Reading a minibinder's interface with Mak3

The surface this binder covers has two main parts: a helix with exposed greasy side chains, and a neighbouring strand whose backbone is open for pairing. Loops with charged residues flank them. The target is a sequence from Mak3, the catalytic subunit of the N-terminal acetyltransferase C complex in Coemansia, and the binder has 84 residues. All structures and outcomes here come from computer predictions of the interface, not from measurements.

Target sequence: MASTDIFEYRIYEKESDLEPAMALIDQDLSEPYSIYTYRYFVQQWPNLCILAFNKQADKCIGVIICKLEPHKTNANEYFGVNKTVLNRGYIGMVAVDPQYRKQGVGSSLVMQALDAMKKQGADEVLSERC

Starting binder: DLEAFLDFVADFLDDLGSDIVDPDDLSPGDLLNQFAEIIKIILRMPEGVSAKAEYDPDDNTLTITLSDKGKPVLRIIFRIKPPR

At the start, the binder's first two helices lie against the target helix around S107 and M111, while its third strand pairs with the target from D123 to R129. Each trial mutates the baseline, meaning the best binder so far, and is compared with it.

Trial 1. Is the S67T, L74F, R79E variant worse at binding than the baseline?

Result: No, it is predicted to be about equivalent. On the binder's third strand, L74 touches target D123, and phenylalanine extends that to K118, A122 and V125. E79 keeps the backbone pairing but puts a negative charge near target E128, and position 67 stays off the interface. Binder I39 and L43 also lose target M111, so gains and losses may cancel. The baseline stays.

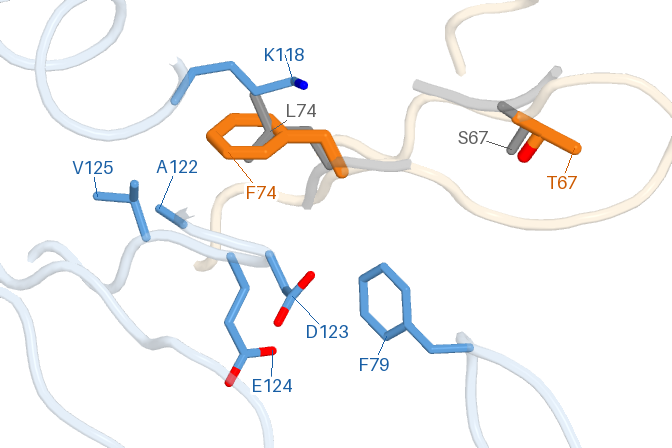
L74F and S67T near target K118, A122, D123 and V125, with old side chains in gray, new ones in orange and target residues in blue. Here and below, any dashes link polar atoms that lie close in one sampled model; the text goes by what most predictions agree on, which may be fewer bonds.

Trial 2. Before P72V goes on an order sheet, does it hurt binding?

Result: No, it is essentially neutral in the model. Proline on the binder's third strand rests against target F79, and valine rests against neighbouring Y78 instead. One small nonpolar contact replaces another, while binder L43 and L74 each lose a contact. The mutation is not kept.

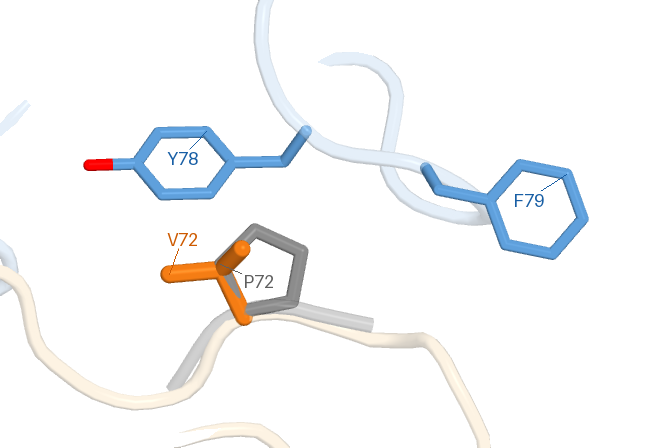
P72V beside target Y78 and F79.

Trial 3. What should we expect from V73I, L74F and R79K together?

Result: Expect roughly unchanged binding. Position 73 only grazes the target with either side chain. F74 again spreads over target K118 and A122 through V125, and K79 preserves the positive charge and backbone pairing near target E128. Elsewhere, target M111 gains binder L16 but loses F12 and I39, which may offset the ring's wider reach. The baseline stands.

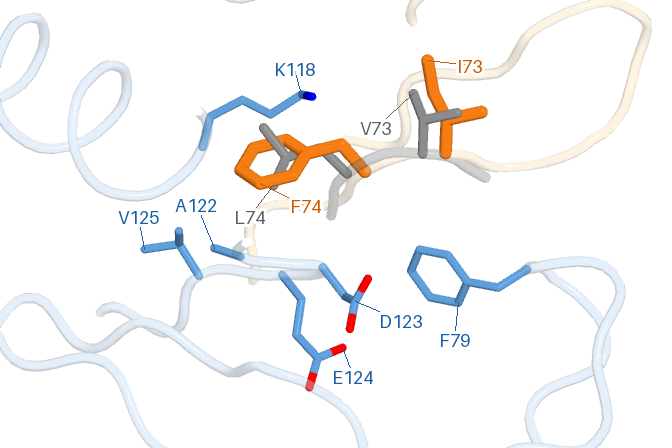
L74F and V73I with target F79, K118 and A122 through V125.

Trial 4. Do I39V, M45L and F78R damage the interface?

Result: Yes, predicted binding suffers badly. Binder position 39, in the second helix, loses target M111, and loop position 45 loses target K118. R78 still meets target S127, but brings a charge where there was a nonpolar ring. The binder shifts, pulling its F12 off the target helix and leaving its R79 near the like charge of target R88. No single mutation can be blamed, and all are dropped.

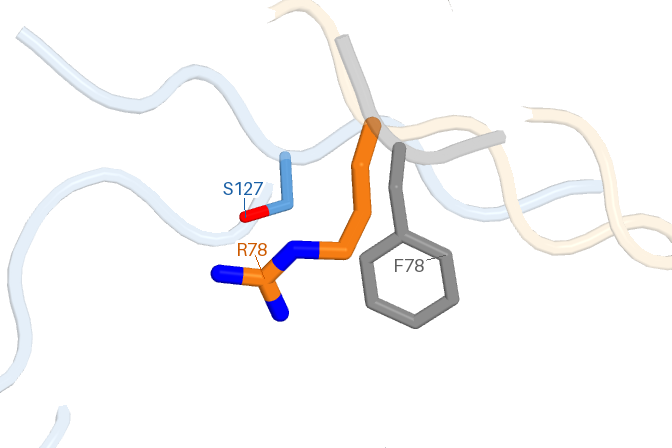
F78R next to target S127.

Trial 5. Does combining L16I, I42V and F78I help or hurt?

Result: It hurts, according to the prediction. Binder L16 and F78 lean on target S107 and S127 respectively, and their isoleucine replacements only brush them. V42 still reaches target M111, but binder I39 and L43 no longer do. All three side chains stay greasy, so the likely problem is size and shape. None is kept.

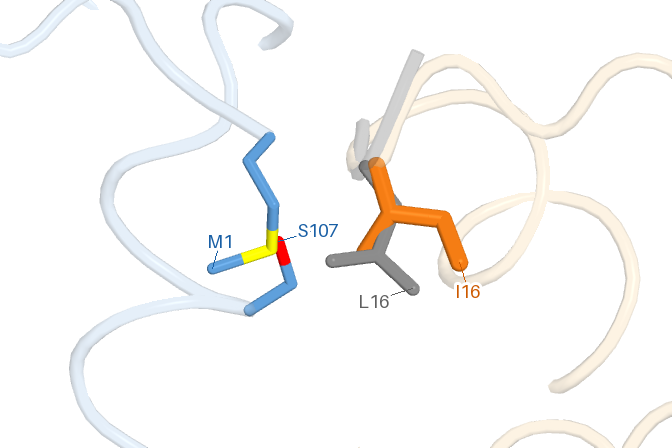
L16I near target M1 and S107.

Trial 6. With D11S, D15E and L16R, is binding tighter, looser or the same?

Result: Looser, as modelled. In the binder's first helix, S11 gives up a salt bridge to target K102. D15 hydrogen-bonds to the backbone of target K102, Q103, G104 and S107, a network the longer glutamate loses, though it still bonds to the S107 side chain. R16 trades packing on S107 for a hydrogen bond. Aspartate's short reach plausibly suits this start of the target helix, but the trial does not isolate it. The baseline is unchanged.

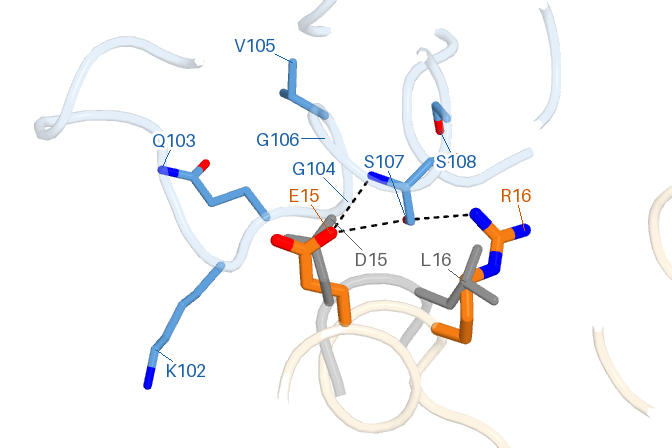
D15E and L16R beside target K102 through S108.

Trial 7. Does F12N bind worse than the baseline?

Result: Yes, it is predicted to be worse. Binder F12, in the first helix, covers target S107, V110 and M111. Asparagine offers only a hydrogen bond to S107, and nearby binder D15 loses its bonds to the backbone of target K102, Q103 and G104. The ring seems both to bury greasy surface and to hold its neighbour in place. F12 stays.

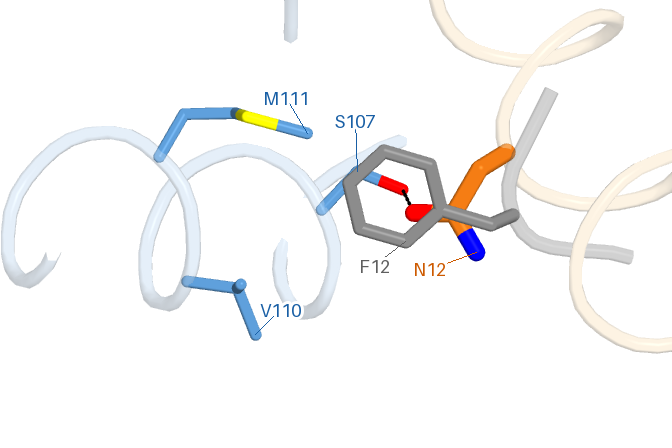
F12N with target S107, V110 and M111.

Trial 8. Would ordering I42L cost us any binding?

Result: No, the model says it helps. Both side chains pack against target M111 from the binder's second helix, and binder L74 even loses target D123, so the contacts do not explain the gain. Leucine generally suits helices better than isoleucine and may fit more comfortably here. I42L joins the baseline.

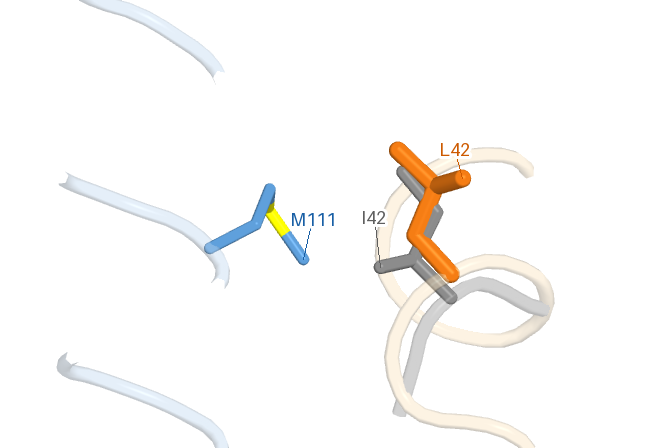
I42L against target M111.

Trial 9. What should happen when P72V is applied to this new baseline?

Result: Expect about the same binding. Binder P72 now touches both target Y78 and F79, and valine does likewise. This edge of the interface appears content with either small nonpolar residue. Proline remains.

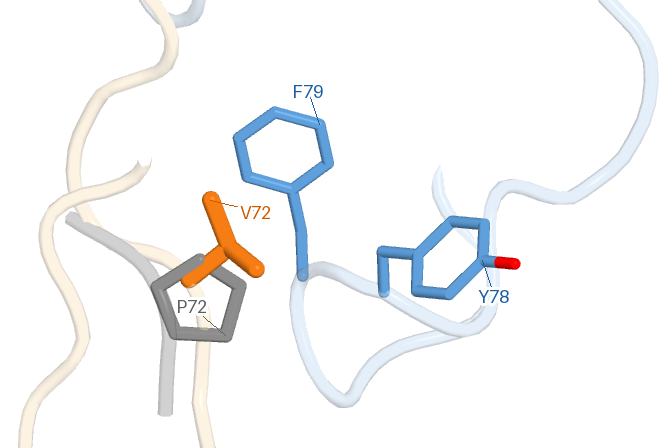
P72V alongside target Y78 and F79.

Trial 10. Is the interface damaged by V73R, L74E and R79K?

Result: Yes, it fares far worse in prediction, and the binder cannot be placed with confidence. There are therefore no new contacts to read. In the baseline, binder V73 skims the target, L74 packs against target K118 and A122, and R79 forms a salt bridge with target E128. Two charges replacing nonpolar strand residues, close to acidic target D123, are plausible culprits, since R79K appeared in a neutral trial. The set is discarded.

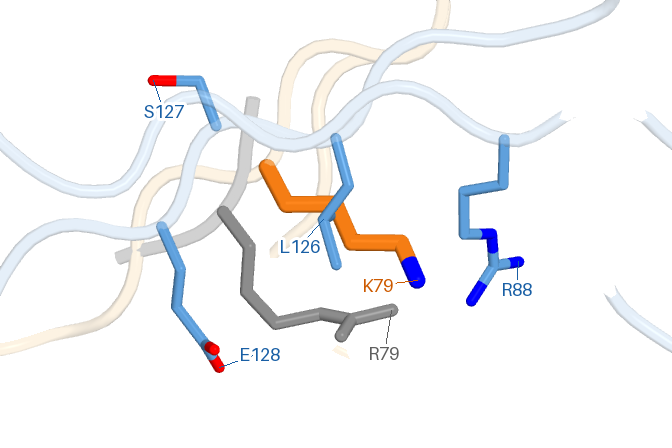
R79K near target R88, L126, S127 and E128, with the variant laid onto the earlier design's pose.

Trial 11. Do F5V, L74F and K81E help or hurt?

Result: They help, by the computed comparison. Binder position 5 has no lasting target contact either way. F74 adds target D123 and V125 to leucine's K118 and A122. Loop residue 81 stops packing on target E128 and C130, packs on R129, and moves its backbone bond from R129 to C130. Binder F8, F78 and R79 also pick up C130. Glutamate may suit the positive R129, but credit belongs to the set, especially as L74F featured in two neutral trials. All three enter the baseline.

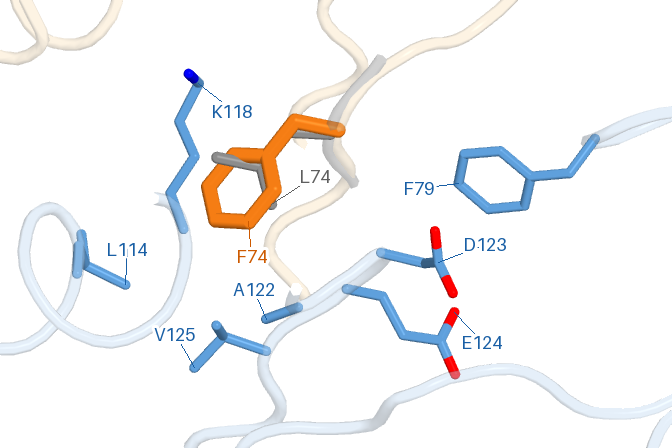
L74F among target L114, K118, A122, D123 and V125.

Trial 12. What is the verdict on I39V: tighter, looser or the same?

Result: About the same, the model suggests. The shorter valine in the binder's second helix hardly reaches target M111, which isoleucine packs against. That contact seems dispensable here, hinting that the other mutations mattered more in trial 4, although the baseline has since changed. I39 stays.

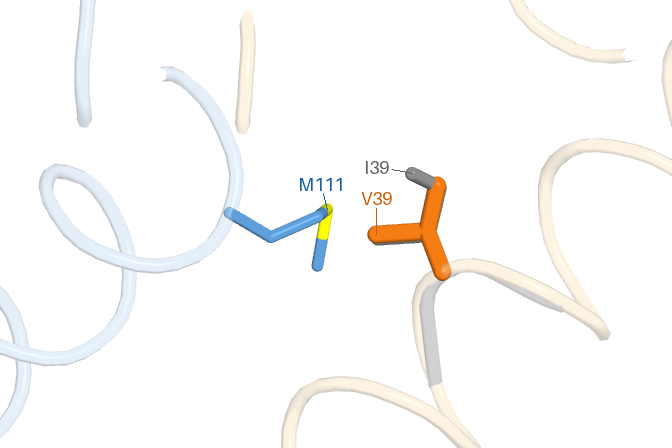
I39V near target M111.

Trial 13. Is the F12H variant a poorer binder than the baseline?

Result: Yes, it is predicted to be far poorer. Histidine leaves the S107, V110 and M111 patch on the target helix, instead touching target I91 and hydrogen-bonding to S127. Binder D15 loses bonds to target G104 and S107, and binder E81 loses target R129. A ring alone is apparently not enough: as with asparagine, a polar side chain seems ill suited to the greasy patch. The mutation is dropped.

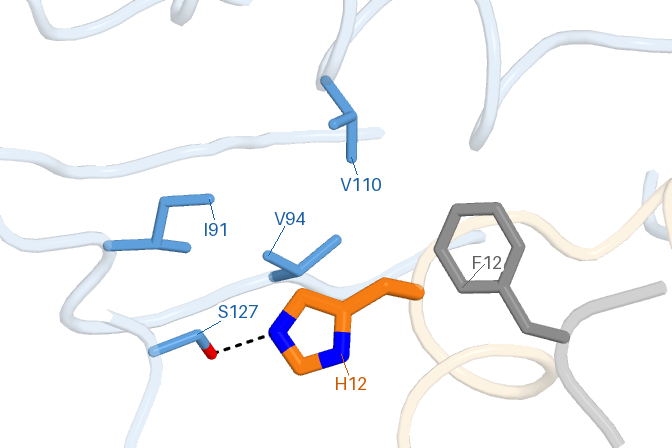
F12H with target I91, V94, V110 and S127, the old binder laid onto the new pose.

Trial 14. Before anyone orders I76Q, does it hurt binding?

Result: Yes, modelled binding suffers greatly. Binder I76 points from the third strand toward target L114. Glutamine keeps that contact, adds target V125, and hydrogen-bonds to the V125 backbone and to S127. The contacts alone would suggest a gain. A likely explanation is that burying a polar amide beside leucine and valine costs more than those bonds repay. I76 remains.

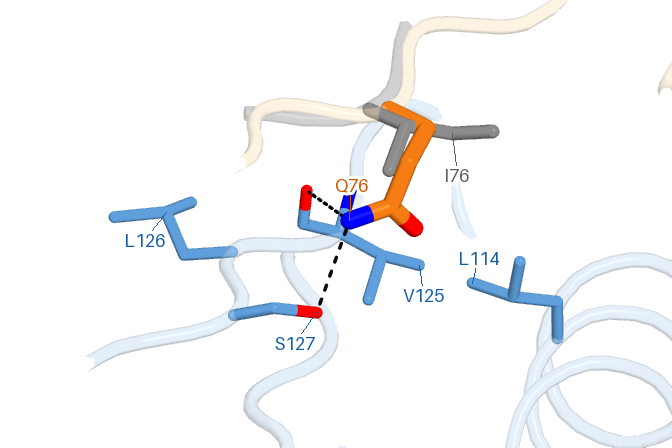
I76Q with target L114, V125, L126 and S127.

Trial 15. What would we expect of F8W, F12V and D15S?

Result: Expect much weaker binding. All three sit in the binder's first helix. W8 keeps phenylalanine's contact with target C130, but V12 loses target V110 and M111 and only grazes S107. S15 bonds to target S107 without aspartate's backbone network, and binder E81 loses its bond to C130. Shrinking positions 12 and 15 probably loosens the helix's hold, though their effects cannot be separated. The baseline holds.

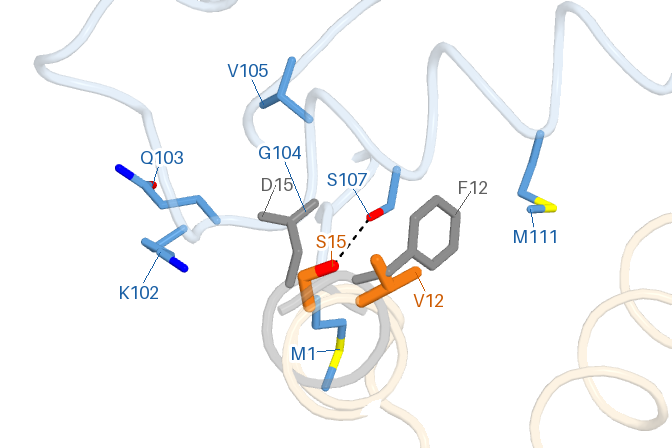
D15S and F12V near target K102, G104, S107 and M111.

Trial 16. Do G29D, R79K and I80V harm the interface?

Result: No, predicted binding holds about level. Binder position 29 makes no steady contact, and position 80 only skims target C130 before and after. K79 loses the salt bridge to target E128 but keeps packing there, along with its backbone bonds to S127 and C130. The pairing seems to matter more than the bridge. These mutations are not kept.

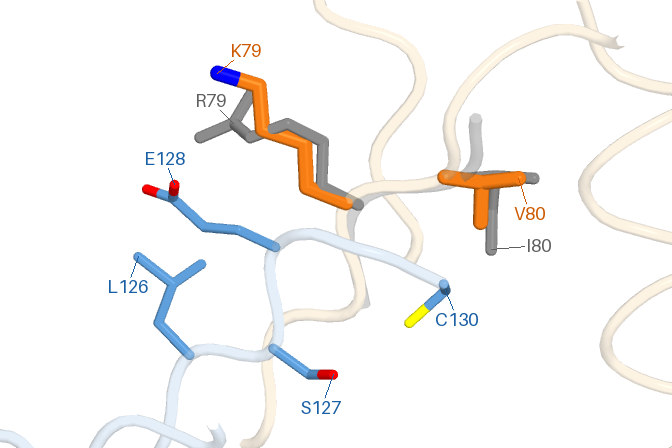
R79K and I80V with target L126, S127, E128 and C130.

The best design overall comes from trial 11. It carries F5V, I42L, L74F and K81E, has a confidently modelled interface, and is predicted to bind far better than the starting design.

Final binder: DLEAVLDFVADFLDDLGSDIVDPDDLSPGDLLNQFAEIIKILLRMPEGVSAKAEYDPDDNTLTITLSDKGKPVFRIIFRIEPPR

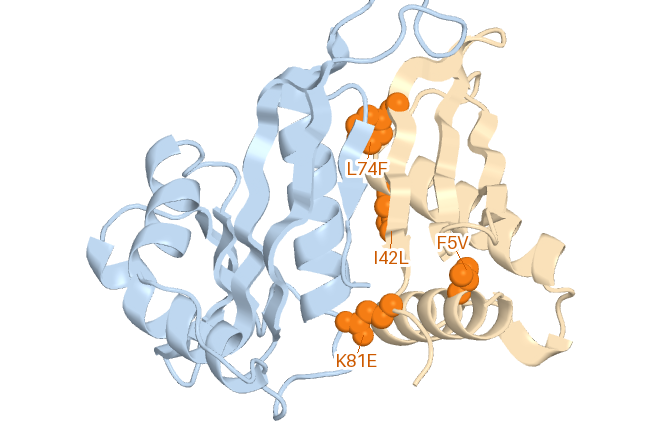
The final complex, with the target in pale blue, the binder in pale orange and side chains that differ from the start as orange spheres.

So what does this target want? The predictions favor nonpolar cover for its helix: phenylalanine at binder position 12 over target V110 and M111, leucine at 42 against M111, and isoleucine at 76 against L114. They also appear to favor a short aspartate at binder 15, bonded to the target backbone from K102 to S107, and phenylalanine at binder 78, though both are changed only in combinations.

Along the target strand, the favored design pairs backbones through binder positions 75, 77, 79 and 81, with F74 and E81 supported as part of a set. Binder positions 39, 72 and 79 tolerate the conservative swaps tried. The predictions argue against polar side chains at binder 12 and 76, even when they add hydrogen bonds, and less directly against charges at 73, 74 and 78 or shrinking 12 and 15 together.